# Shaping a minibinder against a carboxypeptidase regulatory-like domain

The binder covers a patch of strands and adjoining loops on a carboxypeptidase regulatory-like domain-containing protein from an Actinomycetes bacterium. This surface mixes valines and aromatic rings with polar and acidic side chains. All structures and binding outcomes here are computed, not measured.

Target sequence: MTKLVGRVTVHGGEKVAETAVVELHNSVGDVVDQVQVDADGRYTYHLAPGSWSLNIWDAHGHRGKAEVELAEGDEKSCDIDLKEPEGGH

Starting binder, 92 residues: SNYPLLFLRISIPKDPAEPPRVRRALKSEPGEYQVLSKEQKEKVKAFVKEQGIDADPKFPEAGINLFFNGGVPPDAEEKARKVLDYALKLLN

In silico complex, binder last:
């Protein structure tokens, strides 16, 4: 069992992402879980070892992604700063 | 700054000793949870609409997330309990 924690921010880390949802995907892309950050923008996942992907969004259209690799007994921190969605470039 | 809650989690553990529940999903919970079939998920979506519940159900493997339009209202637990009870009937 591993532990993944982090803090979600916007605007280059200047502001907590108050309404962010952190969506967990397994290595084959299934949506395993979704959690909402707390008042400090923090989230916690207790996970099996392996490769995991995070999709994060807030109620204001900001988005973020992360990929993490966790070994048995790991506790890792993954802080994510959300960006405006990329439009047609 | 405000801290609005966007959804409530409906959890139905596989372990019969653990009670089904409605909770805030601010962190993951260890354990194994029952997963609805595709047909059962469509029935839950239809039930939510039929009951006039202004929410969009999502179905991660960990449970049913009931995302309320405009955020979680004061009567949301009562509404989520109806959805939980319906899902339990489908699983039996």
């Amino acid at each position: 069992m591993t532990k993944l924690v982090g803090r979600v921010t916007v605007h280059g880390g200047e502001k907590v992402a108050e309404t962010a949802v952190v969506e967990l995907h397994n290595s084959v892309g299934d949506v395993v879980d979704q959690v909402q950050v707390d008042a400090d923008g923090r989230y916690t996942y207790h996970l099996a070892p392996g490769s995991w992907s995070l999709n994060i969004w807030d109620a204001h259209g900001h988005r973020g992604k992360a990929e993490v690799e966790l070994a048995e007994g790991d506790e890792k921190s993954c802080d994510i700063d959300l960006k405006e969605p990329e439009g047609g470039h | 700054s405000n801290y609005p809650l966007l959804f409530l989690r409906i959890s139905i553990p596989k372990d019969p000793a653990e009670p089904p529940r409605v909770r805030r999903a601010l962190k993951s919970e260890p354990g194994e949870y029952q997963v609805l079939s595709k047909e059962q998920k469509e029935k839950v979506k239809a039930f939510v609409k039929e009951q006039g519940i202004d929410a969009d159900p999502k179905f991660p493997e960990a449970g049913i997330n009931l995302f309320f339009n405009g955020g979680v209202p004061p009567d949301a637990e009562e509404k989520a309990r109806k959805v939980l009870d319906y899902a339990l009937k489908l699983l039996n």

Each round makes substitutions in the binder and compares the variant with the running best, initially the starting design.

## Round 1: L6G

Relative to the running best, L6G seems to strongly disfavor predicted complex formation. The binder's loop residue L6 rests against target T19 and hydrogen-bonds to Q36 through its backbone. The glycine variant has no reliable pose, perhaps because it loses packing and loosens the loop.

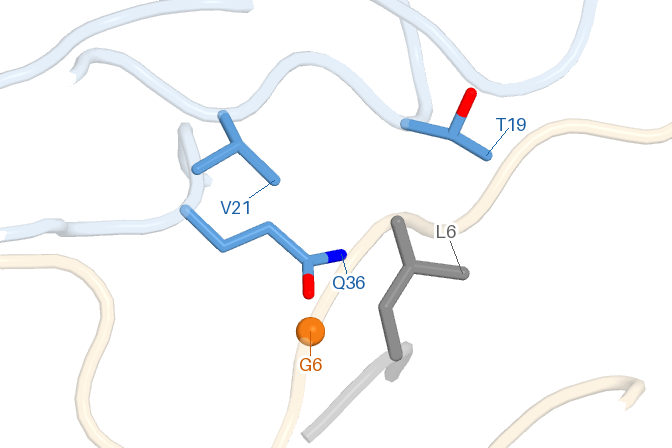
L6G, overlaid on the earlier pose, near T19, V21 and Q36, with the old side chain gray, the new orange and target residues blue. Dashes in these pictures mark polar contacts in a single prediction; the text goes by what most predictions agree on, which may be fewer bonds.

## Round 2: K27Q and P60T

The K27Q/P60T variant is predicted to perform on par with the running best. Both positions lie in loops. Glutamine, like lysine, only grazes target V35 and T44, while threonine preserves proline's packing against V31, D33 and Q34. Neither is kept.

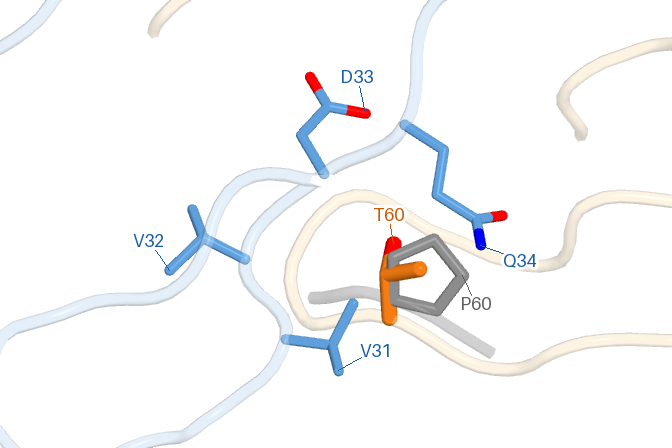
P60T beside target V31, V32, D33 and Q34.

## Round 3: Y3I and L26A

With Y3I and L26A, predicted binding weakens. In the binder's loops, Y3 hydrogen-bonds to the target's V37 backbone and lies against D38 and A39, while L26 packs against Q36. Isoleucine finds no lasting contact, and alanine merely brushes the surface. Either loss could be responsible.

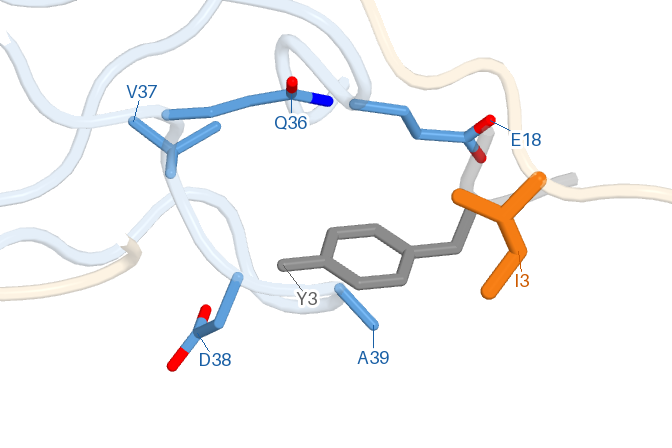
Y3I near target V37, D38 and A39.

## Round 4: F67N

F67N seems to strongly disfavor complex formation in the prediction. F67, on the binder's fourth strand, sits against target Q34. With asparagine, no dependable pose emerges, suggesting that a small polar group cannot replace the ring's broad packing surface.

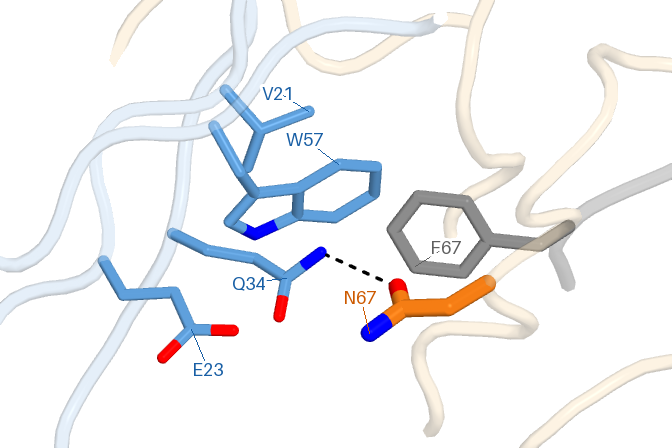
F67N near target V21, Q34 and W57.

## Round 5: L26K

The L26K variant is predicted to perform far worse than the running best. Leucine packs against target Q36, whereas lysine leaves the binder's placement uncertain. A charge may be poorly accommodated here, which would fit a preference for nonpolar packing.

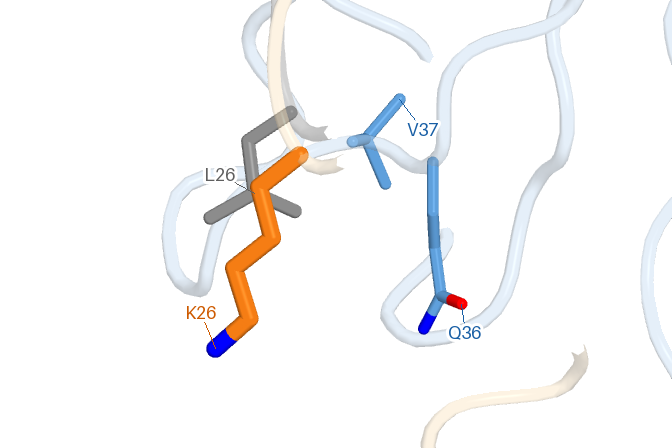
L26K near target Q36 and V37.

## Round 6: K27E

With K27E, predicted binding improves. Where lysine only skims target V35 and T44, glutamate packs against T44 and H46 and hydrogen-bonds to H46. A carboxylate can accept a bond from histidine, plausibly explaining the gain. This variant becomes the running best.

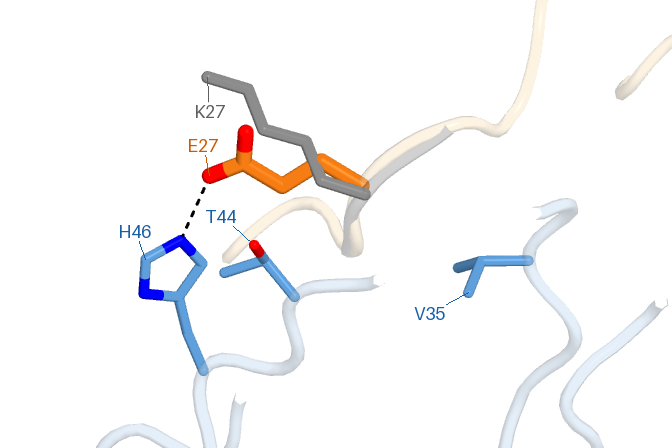
K27E beside target V35, T44 and H46.

## Round 7: P4R and L5D

Together, P4R and L5D seem to favor predicted complex formation. In the binder's N-terminal loop, R4 gives up proline's backbone hydrogen bond to target Q36 and only brushes E18 and T19. D5 settles against Q36, which leucine hardly reached. Meanwhile, binder L6 stops packing against Q36, and E27 against H46. These mixed changes single out neither substitution, and both are carried forward.

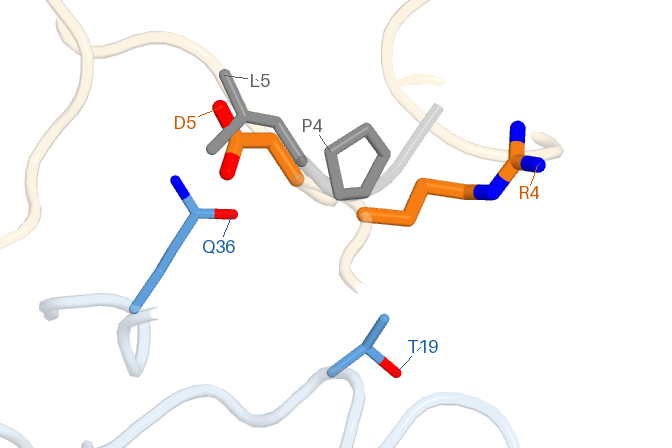
P4R and L5D near target T19 and Q36.

## Round 8: R9K

The R9K variant is predicted to perform better than the running best. On the binder's first strand, lysine retains the salt bridge to target D33 but drops arginine's hydrogen bond to the Q34 backbone. Binder E27 and P30 gain packing against H46, so the slimmer side chain may let the binder seat more closely. K9 is kept.

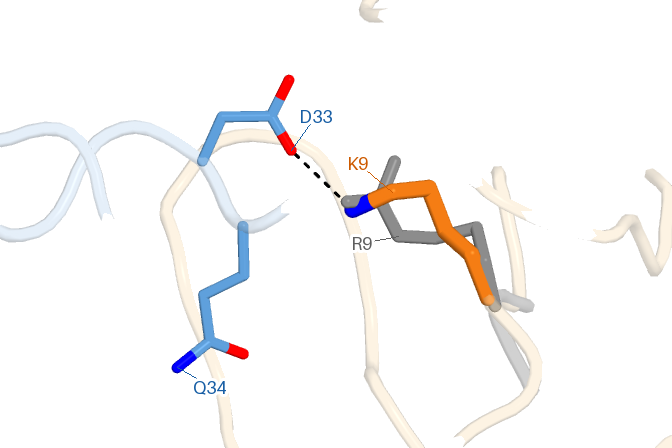
R9K beside target D33 and Q34.

## Round 9: F7Y

With F7Y, predicted binding weakens sharply. F7, also on the first strand, nestles against target V21, Q34, V35 and Q36, with a backbone hydrogen bond to Q36. Tyrosine trades all of this for a bond to the Q34 backbone. Its hydroxyl probably displaces the ring from a snug, partly nonpolar site.

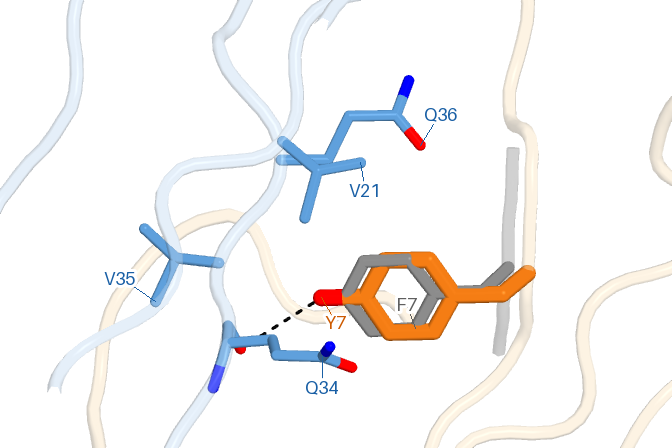
F7Y among target V21, Q34, V35 and Q36.

## Round 10: S1Y

Relative to the running best, S1Y seems to disfavor predicted complex formation. The binder's terminal serine just reaches target E18, and tyrosine makes no persistent contact. So small a contact change does little to explain the decline.

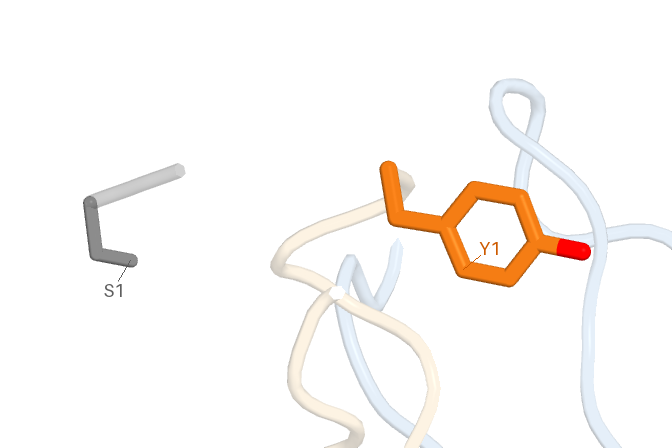
S1Y, with the old binder overlaid on the new pose and no target residue close enough to draw.

## Round 11: A25V and E61D

The A25V/E61D variant is predicted to perform far worse than the running best. Both loop positions keep their backbone hydrogen bonds, 25 to target Q36 and 61 to V31 and V32. Valine adds packing against V35, and aspartate still rests on V32 while escaping glutamate's closeness to the like-charged D30. These contacts explain neither the drop nor which substitution causes it.

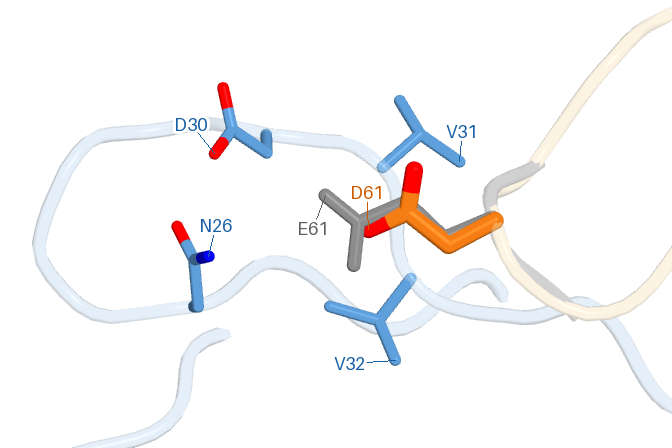
E61D near target D30, V31 and V32.

## Round 12: E61K

With E61K, predicted binding holds steady. Lysine turns the like-charge encounter with target D30 into packing and a salt bridge, while preserving the contacts with V31 and V32. Charge pairs exposed to water often contribute little, which may apply here. E61 stays.

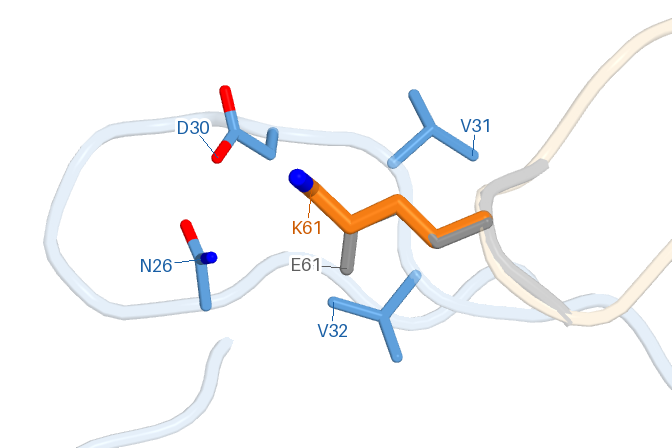
E61K near target D30, V31 and V32.

## Round 13: D5K

D5K seems to disfavor complex formation in the prediction. Aspartate packs against target Q36, but lysine only grazes Q36 and A59. Neighboring binder L6 also loses its T19 packing and its backbone bond to Q36, suggesting that position 5 helps seat the loop.

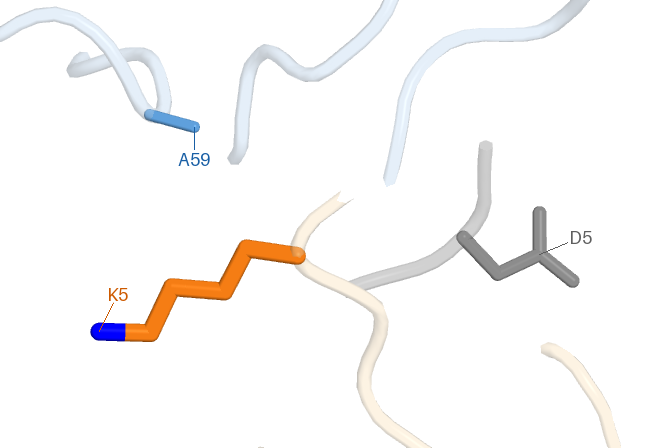
D5K near target A59, with the old binder overlaid on the new pose.

## Round 14: L6Q and E27M

The L6Q/E27M variant is predicted to perform on par with the running best. Unlike glycine, glutamine preserves position 6's contacts with target T19 and Q36, and it also reaches V21. Methionine stays against T44 but loses H46, as does binder P30. A gain may offset a loss, or both may be minor. Neither substitution is kept.

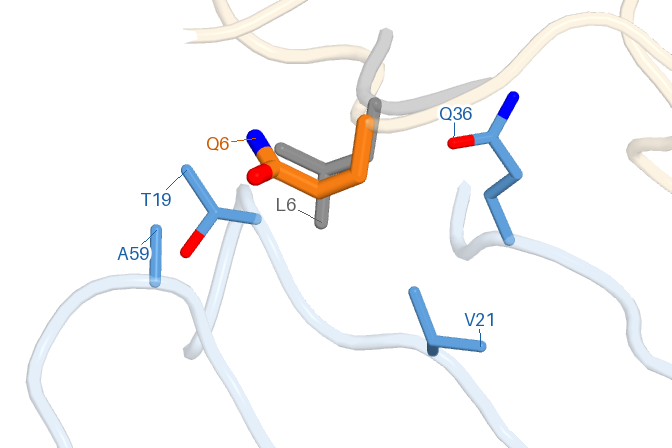
L6Q near target T19, V21 and Q36.

## Round 15: E27K and S28F

With E27K and S28F, predicted binding weakens sharply. The binder's loop residue S28 pairs backbones with target T44, hydrogen-bonds to the H46 backbone and packs against Y45. Phenylalanine lies against D33 and Y45 without either bond. K27 gives up T44 and H46, merely brushing V35, and binder P30 leaves H46. Both substitutions may contribute.

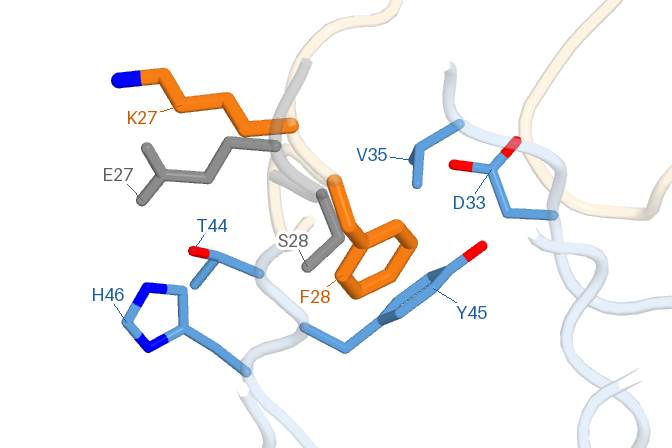
S28F and E27K near target D33, T44, Y45 and H46.

## Round 16: S28A

On its own, S28A seems to strongly disfavor predicted complex formation. Alanine still touches target Y45, but the bonds to T44 and H46 vanish. Binder L6 also loses packing against T19, and E27 against H46. Since only a hydroxyl is removed, that group probably holds the loop in register with the target strand.

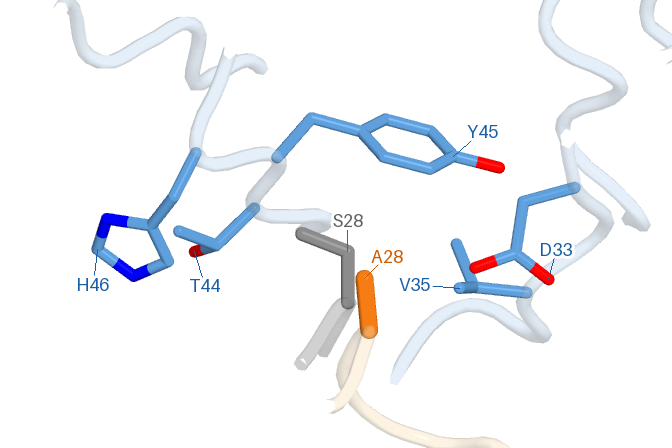
S28A beside target T44, Y45 and H46.

## Round 17: S28K and E61A

The S28K/E61A variant is predicted to perform far worse than the running best. Like phenylalanine, K28 packs against target D33 and Y45 but lacks serine's bonds, and binder E27 loses T44 and H46. A61 keeps its V31 and V32 contacts without the charge near D30. Given round 16, losing serine is the likelier cause, though this pair cannot establish that.

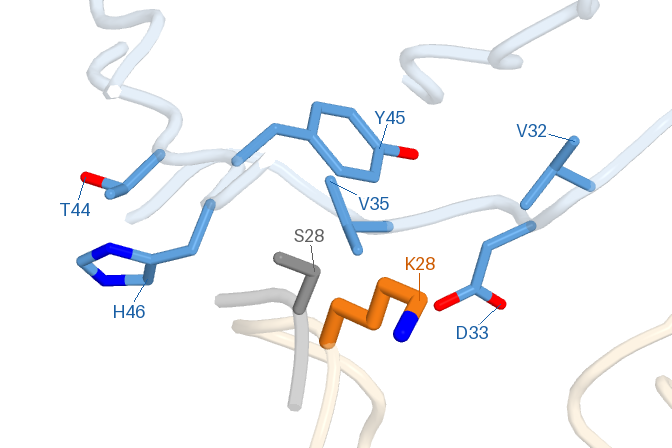
S28K near target D33, T44, Y45 and H46.

## What this target wants from a binder

The best design comes from round 8 and carries P4R, L5D, R9K and K27E. It has a confidently modelled interface and is predicted to bind far better than the start.

Final binder: SNYRDLFLKISIPKDPAEPPRVRRALESEPGEYQVLSKEQKEKVKAFVKEQGIDADPKFPEAGINLFFNGGVPPDAEEKARKVLDYALKLLN

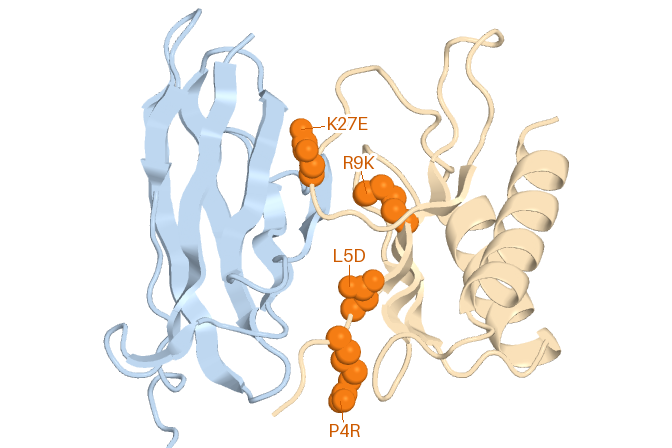
The final complex, with the target pale blue, the binder pale orange and side chains that differ from the start as orange spheres.

The predictions favor nonpolar packing around target V21 and Q34 through Q36, supplied by binder F7, L26 and F67, with F67 also reaching W57. Position 6 seems to need enough side chain to cover T19, either leucine or possibly glutamine. Y3 appears useful beside V37 through A39, though it is never changed alone.

Among polar contacts, the predictions favor serine at 28 for the target's T44 and H46 backbone, glutamate over lysine at 27 beside H46, and lysine over arginine at 9 opposite D33. Aspartate suits position 5 better than lysine. Binder positions 25, 61 and 62 supply backbone hydrogen bonds to the target.

The substitutions to avoid are those that replace S28, put glycine at 6 or tyrosine at 1, or bring polar groups to 7, 26 or 67, along with the A25V/E61D pair. An added salt bridge to target D30 brings no predicted gain.